The target is the putative phosphohistidine phosphatase SixA from Ignavibacteriota.

Target sequence: MKKLFLIRHAKSSWDNPGLTDMERPLNKRGERDAPFMARLIKEKGIEPDLIISSPAKRAFDTALVFASIYGKNEEDIIVEDRIYEAGMRELSLVVEDIDDRFESVFLFGHNPGLTNFANLLGSEYLDNMPTCSIVGIGLNVDSWKNIERGKGKTFLFEYPKKYF

Starting minibinder sequence: SSEALERELRALMREAKANLESGHVDAELARRLLRLANYIVENNGGLPKELVHEFFLLYDYADDVIDDVEDEEEEEEAEQ

Folding the sequences together gives this model.
């Protein structure tokens, strides 16, 4: 069984008017939430064998915090340009391109595409993925190329406000 | 049509910007932003790329403002 974890980037700052959207960093709330959420799912026995992130700083920095908690490094994060401002179709293509040797994948991205994609694949309807939320979807497929709408089982939905 | 969608997008963006300048995004406006964002991310049908990008910036900012307001309300209730 393949497992896909969709992770919305942690809360970002709007206090830096000279920065582009790609460059917007995490704010203090996001810096609190990211390590907490990473430890939370690690304590649940969840382990990634591939980490994919949007190039946006807020997503990459969230992924970097998660990677660090798992004893991994920046070079263990695959930057995928197609995730930035992606809809369900582009996110499907990204996931379909994953090498089949990977069984447990973390994908760091953005709304509304992540929420739409979780609803496309999974068994649970989500109104919204809050910042730094994590949706885990089990996919009973031999290849990532064979993912189909509605065939995944949503087995995890965690978010910071559940604990704070 | 693409023209009708662009008109709706620009009108909603003007309304959202005005509300955000006052520090408020009510629930109805939030739902409209979410519905349009969901549609546009999948079906932007010839809309200018800069307009689509500007809309998602506004959507992201509105989401953060709503989240911050909800946190403040919860803190005030807990102190009572």
């Amino acid at each position: 069984m393949k497992k896909l974890f969709l992770i919305r980037h942690a809360k970002s700052s709007w206090d830096n008017p000279g920065l582009t959207d790609m460059e917007r960093p995490l704010n203090k709330r996001g810096e609190r939430d990211a390590p907490f959420m990473a430890r939370l799912i690690k304590e649940k026995g969840i382990e990634p064998d591939l980490i994919i992130s949007s190039p946006a700083k807020r997503a990459f920095d969230t992924a970097l915090v998660f990677a660090s908690i798992y004893g991994k490094n920046e070079e263990d994060i695959i930057v995928e340009d197609r995730i930035y401002e992606a809809g369900m179709r582009e996110l499907s293509l990204v996931v379909e391109d994953i090498d089949d040797r990977f069984e447990s994948v973390f994908l760091f991205g953005h709304n509304p595409g992540l929420t739409n994609f979780a609803n496309l694949l999974g068994s649970e309807y989500l109104d919204n993925m809050p910042t730094c939320s994590i949706v885990g979807i089990g996919l009973n497929v031999d290849s990532w190329k064979n993912i189909e709408r509605g065939k995944g089982k949503t087995f995890l939905f965690e978010y910071p406000k559940k604990y704070f | 049509s693409s023209e009708a969608l662009e008109r709706e997008l620009r009108a909603l963006m003007r309304e959202a910007k005005a509300n955000l300048e006052s520090g408020h995004v009510d629930a109805e406006l939030a739902r409209r932003l979410l519905r349009l964002a969901n549609y546009i991310v999948e079906n932007n049908g010839g809309l200018p790329k800069e307009l689509v990008h500007e809309f998602f910036l506004l959507y992201d900012y509105a989401d953060d403002v709503i989240d911050d307001v909800e946190d403040e309300e919860e803190e005030e209730e807990a102190e009572q």

All structures and binding outcomes here are computed predictions, so experiments might show something different.

In the starting binder, Leu57 rests against the target's Trp14 and Asp21, while Tyr39 makes no steady contact. After Y39F and L57F, how well does it bind?

Prediction: Probably about as well as before. Phe57 meets the same two residues, suggesting room for a larger side chain. The start remains the parent sequence, which changes only when a variant improves on it.

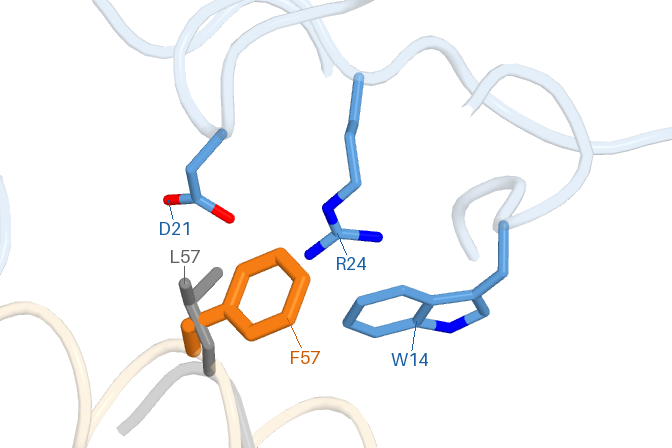
L57F beside target Trp14, Asp21 and Arg24, with the old side chain gray, the new one orange and target residues blue. Only one of the repeated predictions is pictured each time, with dashes for its possible hydrogen bonds; the text goes by what most predictions agree on, which may be fewer bonds.

The binder's Tyr59 lies against target Asn111 and Pro112, and its Asp67 forms salt bridges with Lys11 and Lys161. Is the Y59Q, D67E variant a stronger binder?

Prediction: No, it binds about as well. Gln59 retains only Pro112. The longer Glu67 keeps Lys11 and trades Lys161 for hydrogen bonds to target Thr131, which may offset the losses.

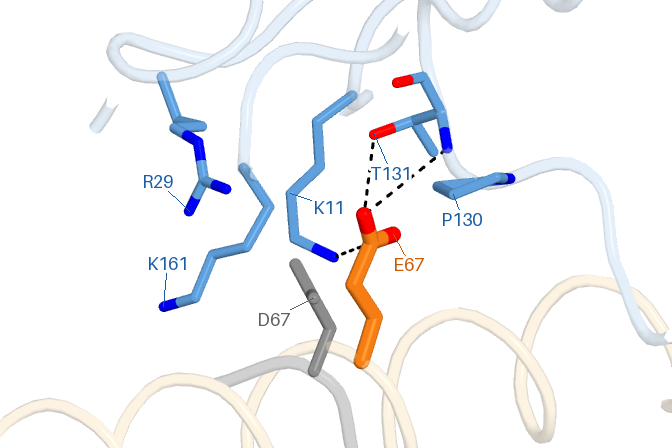
D67E near target Lys11, Thr131 and Lys161.

Binder Asp64 pairs with target Lys11 and hydrogen-bonds to Trp14, while Tyr59 touches target Asn111 and Pro112. With Y59H and D64P, would you call the binder stronger or weaker?

Prediction: Much weaker. His59 keeps both neighbors, but Pro64 merely touches Lys11, without the salt bridge or hydrogen bonds. Proline may also distort the binder's third helix, making it the likelier cause.

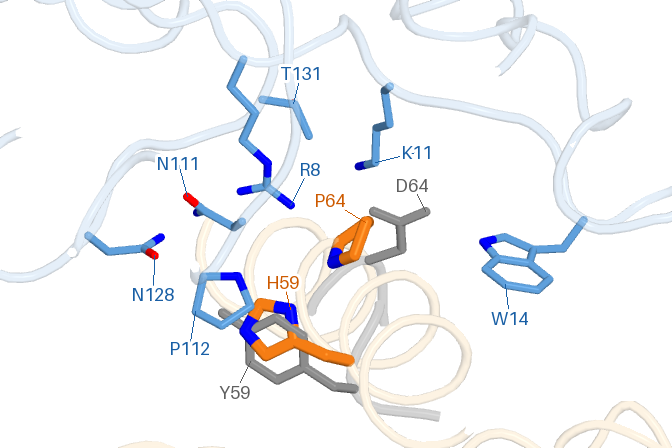
D64P and Y59H with target Lys11, Trp14, Asn111 and Pro112.

Binder Glu42 hydrogen-bonds to the target's Asn116 and Met88 backbone, and Asp64 holds target Lys11 and Trp14. Is E42D with D64R beneficial, detrimental or neutral?

Prediction: Strongly detrimental. The shorter Asp42 loses its hydrogen bonds, and Arg64 only leans on Trp14. Reversing the charge beside Lys11 is plausibly costly, though either mutation could contribute.

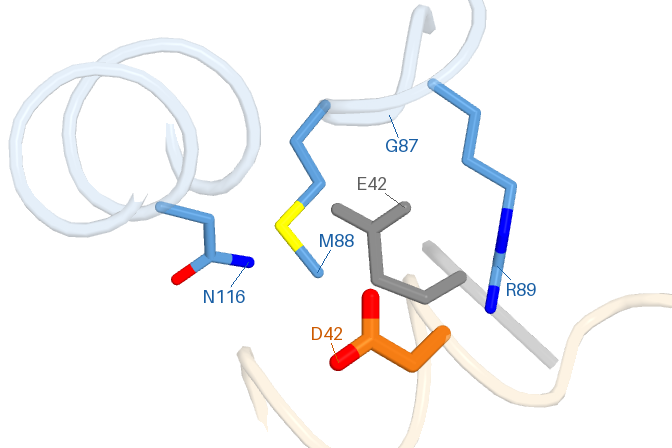
E42D near target Gly87, Met88, Arg89 and Asn116.

Binder Leu57 contacts target Trp14 and Asp21, and Tyr59 contacts target Asn111 and Pro112. Is binding lower or higher after L57E and Y59N?

Prediction: Neither; essentially the same. Glu57 keeps both contacts despite the like charge on Asp21, and Asn59 has no steady partner. Neither position seems to require its original side chain.

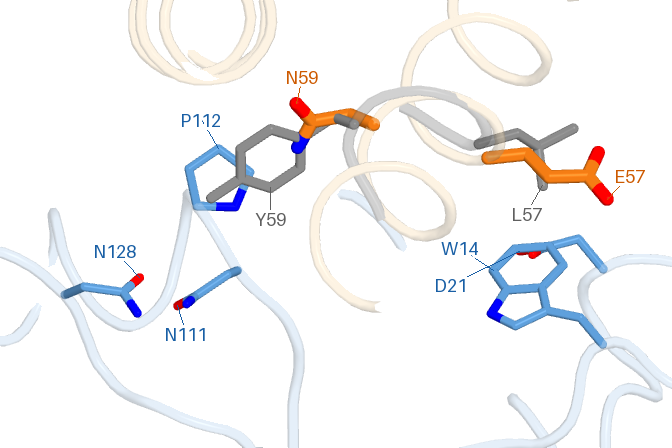
L57E and Y59N with target Trp14, Asp21, Asn111 and Pro112.

Binder Asp63 forms a salt bridge with target Arg8, and Glu42 bonds to target Met88 and Asn116. Were the binder to carry E42D and D63N, how would it fare?

Prediction: Likely worse than the parent sequence. Asp42 again falls short of its partners, and neutral Asn63 only grazes Arg8. Lost reach, lost charge or both may be responsible.

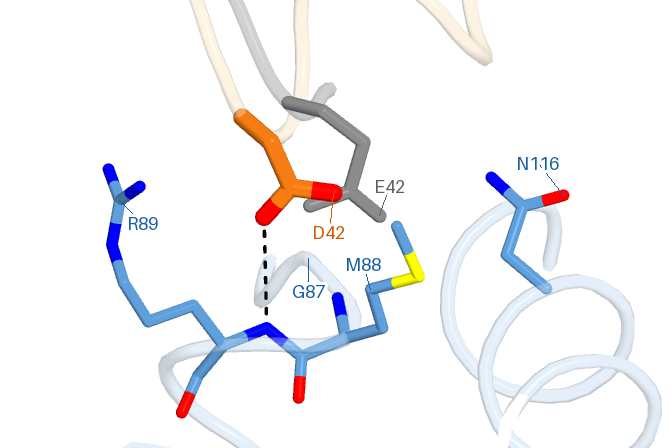
E42D beside target Gly87, Met88, Arg89 and Asn116.

Binder Asn44 has no steady partner, and Glu70 just brushes target Lys161. After N44R and E70Q, how well does the binder bind?

Prediction: Probably better than before. Arg44 hydrogen-bonds to the backbone of target Glu85, while Gln70 stays marginal. Binder Asn38 also gains a backbone hydrogen bond with target Asn116. Arginine's reach is a plausible explanation, though it is not tested alone. Both mutations join the parent sequence.

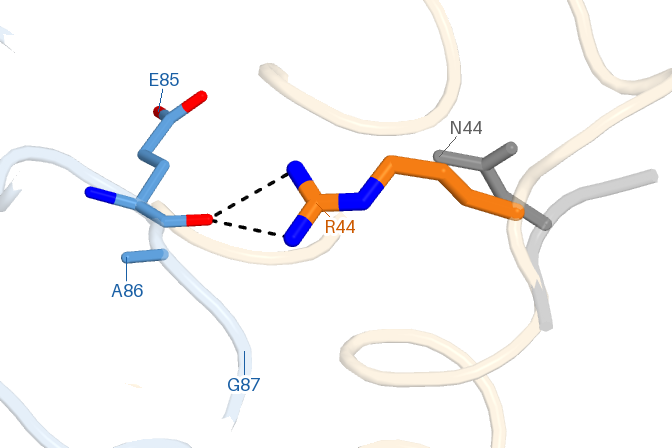
N44R with target Glu85, Ala86 and Gly87.

Binder Asp67 now pairs with target Lys11, Arg29 and Lys161, while Leu57 still touches target Trp14 and Asp21. Is the L57Q, D67N variant a stronger binder?

Prediction: No, it binds about as well. Gln57 preserves the packing, but Asn67 loses its salt bridges. Binder Glu74 picks up Lys161, so neighboring acids may compensate.

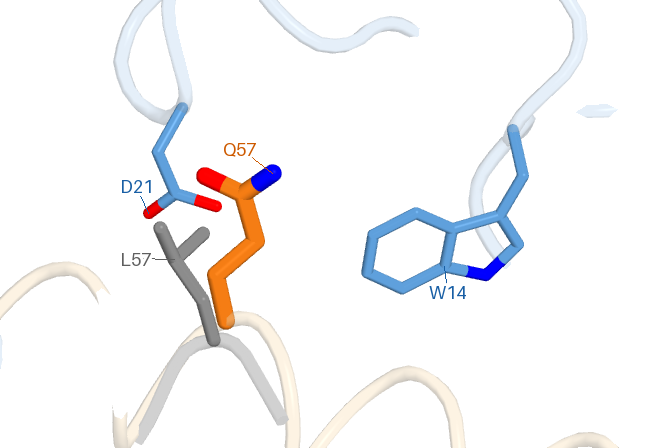
L57Q beside target Trp14 and Asp21.

Binder Leu34 skims target Asp127, and Glu74 has no lasting contact in the parent sequence. Would L34V and E74W make a stronger or weaker binder?

Prediction: Neither; comparable to before. Both new residues stay clear of the target, which probably explains the tolerance, although binder Asp64 loses its hydrogen bonds.

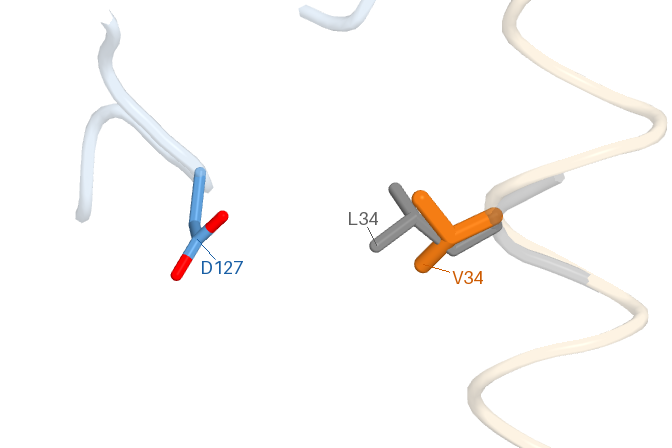
L34V near target Asp127.

Binder Asn38 makes a backbone hydrogen bond with target Asn116, and Tyr59 now rests only on target Asn111. Which label fits N38P with Y59H: beneficial, detrimental or neutral?

Prediction: Beneficial. Pro38 gives up its bond, while His59 touches both Asn111 and target Pro112. Binder Leu20 gains target Trp14 and binder Asp60 a salt bridge to target Arg8, as binder Val41 and Glu42 shed contacts. The binder may be settling differently, with neither mutation separately creditable. Both are carried forward.

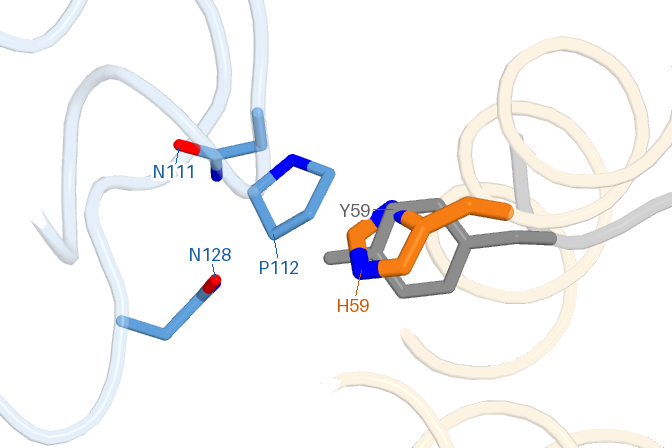
Y59H with target Asn111, Pro112 and Asn128.

Binder Gln70 grazes target Lys161, and Asp71 pairs with target Arg29 and Lys161. Is binding lower or higher after Q70E and D71E?

Prediction: Neither; essentially the same. Glu70 remains peripheral, and Glu71 keeps only Arg29. Retaining negative charge near these basic residues may matter more than the exact pairing.

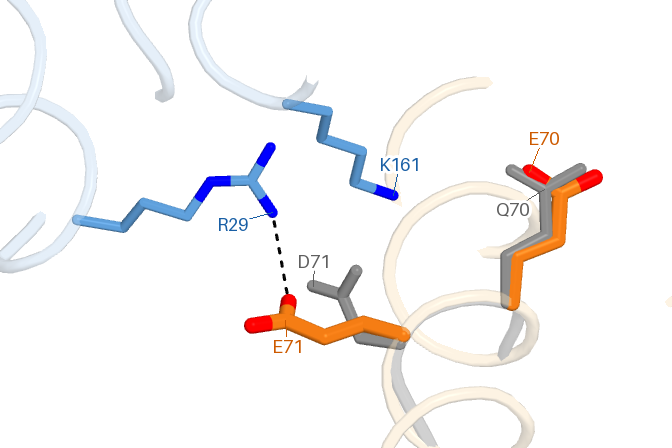
D71E and Q70E near target Arg29 and Lys161.

Binder His53 hydrogen-bonds to target Glu85, and Phe56 sits against target Glu85, Asn111 and Pro112. How would a variant carrying H53R and F56K fare?

Prediction: Likely far worse than the parent sequence. Arg53 touches Glu85 without the hydrogen bond. Lys56 bonds to the Glu85 backbone but leaves Asn111 and Pro112, and binder Arg44 loses its own bond there. Flexible, positive side chains seem poor replacements for this pair of rings, even beside an acid.

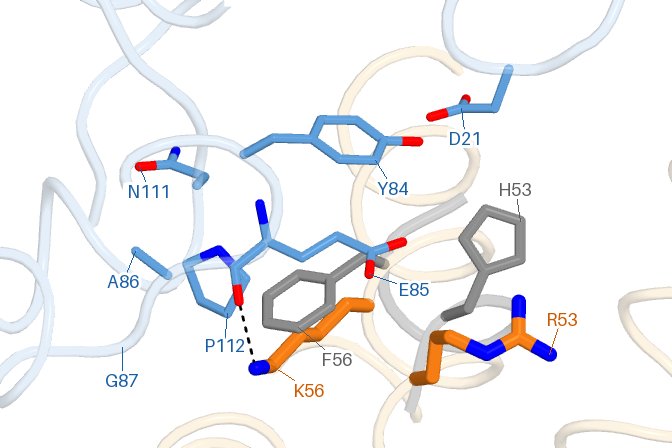
F56K and H53R among target Tyr84, Glu85, Asn111 and Pro112.

Neither Ile40 nor Gly46, in the binder's second helix, steadily contacts the target. After I40V and G46K, how well does the binder bind?

Prediction: Probably better than before. The new residues also lack steady partners, though binder His53 gains packing against target Tyr84. Direct contacts do not explain the gain; replacing glycine might steady the helix. Both mutations enter the parent sequence.

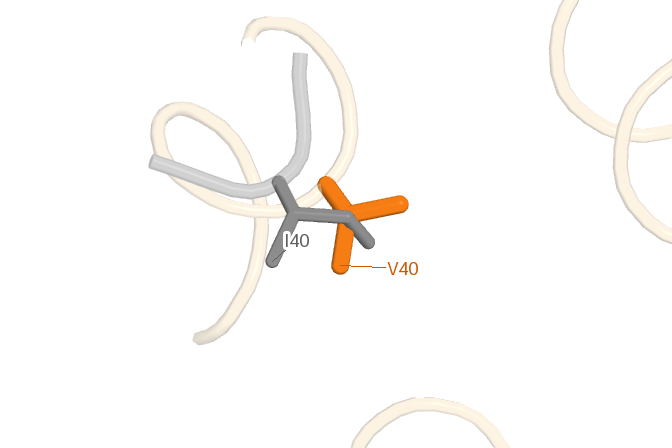
I40V, with no target residue close enough to draw.

The binder's His24, in a loop, and Ala37, in the second helix, have no regular target partners. Is the H24E, A37G variant a stronger binder?

Prediction: No, it is weaker. Glu24 stays away, and Gly37 only brushes target Pro112 and Asn116. Binder Leu20 and His53 lose target Trp14 and Tyr84, respectively, despite gains elsewhere. Glycine may loosen the helix.

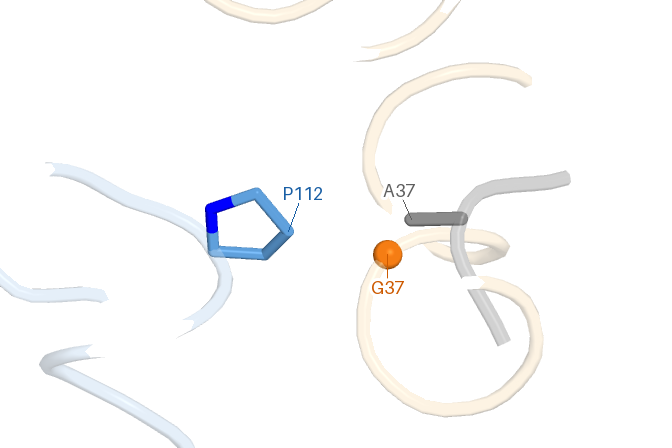
A37G near target Pro112.

Binder Val41 lightly touches target Pro112 and Asn116, while Ala37 has no steady contact. With A37G and V41A, would you call the binder stronger or weaker?

Prediction: Weaker. Ala41 settles on Pro112 and binder Arg44 gains a salt bridge to target Glu90, but binder His53 again loses target Tyr84. Both Gly37 variants fare worse, which casts suspicion on glycine without isolating it.

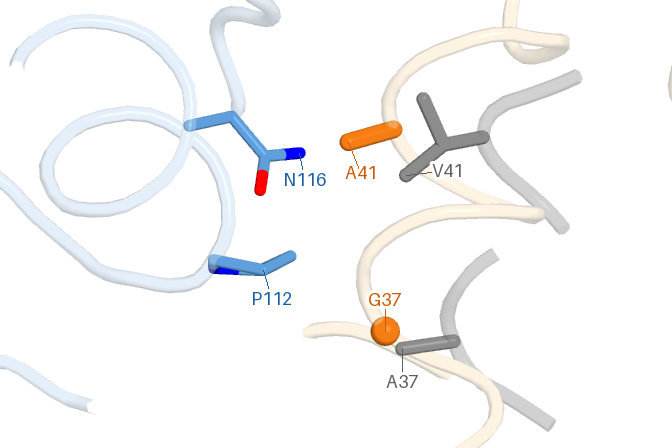
V41A and A37G beside target Pro112 and Asn116.

In the binder's first helix, Leu20 lies against target Trp14, and Ala11 has no steady partner. Were the binder to carry A11R and L20K, how would it fare?

Prediction: Likely worse than the parent sequence. Lys20 still touches Trp14 and Arg11 finds no partner, so contacts leave the drop unexplained. Leucine may suit the tryptophan ring better than a charged side chain does.

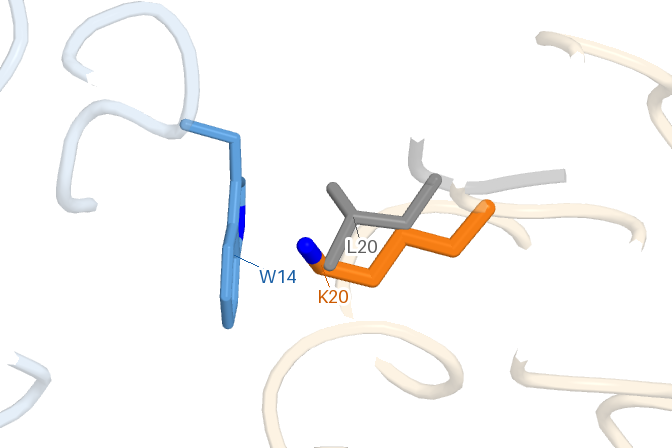
L20K beside target Trp14.

The best design carries N38P, I40V, N44R, G46K, Y59H and E70Q. It is predicted to bind far better than the start, with a confidently modelled interface.

Final sequence: SSEALERELRALMREAKANLESGHVDAELARRLLRLAPYVVENRGKLPKELVHEFFLLHDYADDVIDDVQDEEEEEEAEQ

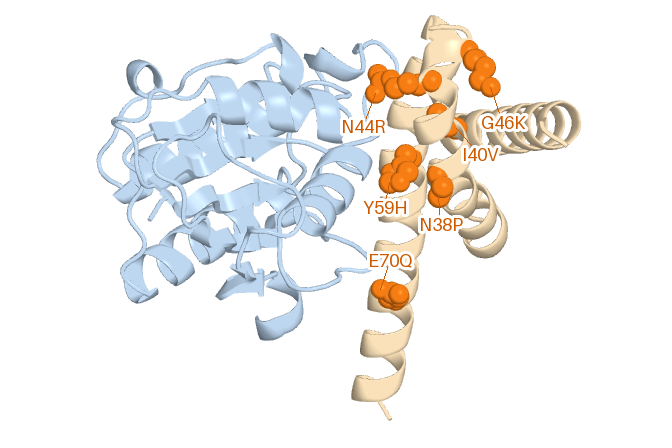
The final complex, with the target pale blue, the binder pale orange and side chains that differ from the start as orange spheres.

What does this target want from a binder?

The predictions favor an acidic helix facing the target's basic residues. Binder Asp60 pairs with target Arg8, Arg24 and Arg58, and Asp63 with Arg8. Binder Asp64 meets target Lys11 and Trp14, while Asp67, Asp68 and Asp71 share target Lys11, Arg29 and Lys161, with some latitude at 67 and 71.

They also favor rings at binder positions 53 and 56 against target Tyr84, Glu85 and Pro112, and a long hydrogen-bond donor at 44. Binder Leu20, Leu57 and Tyr61 surround target Trp14, although 57 accepts varied side chains, as does 59.

Judging from paired mutations, the changes to avoid are proline or arginine at 64, long positive side chains at 53 and 56 together, and glycine at 37. Shortening Glu42, neutralizing Asp63 and placing a charge at 20 are also suspect.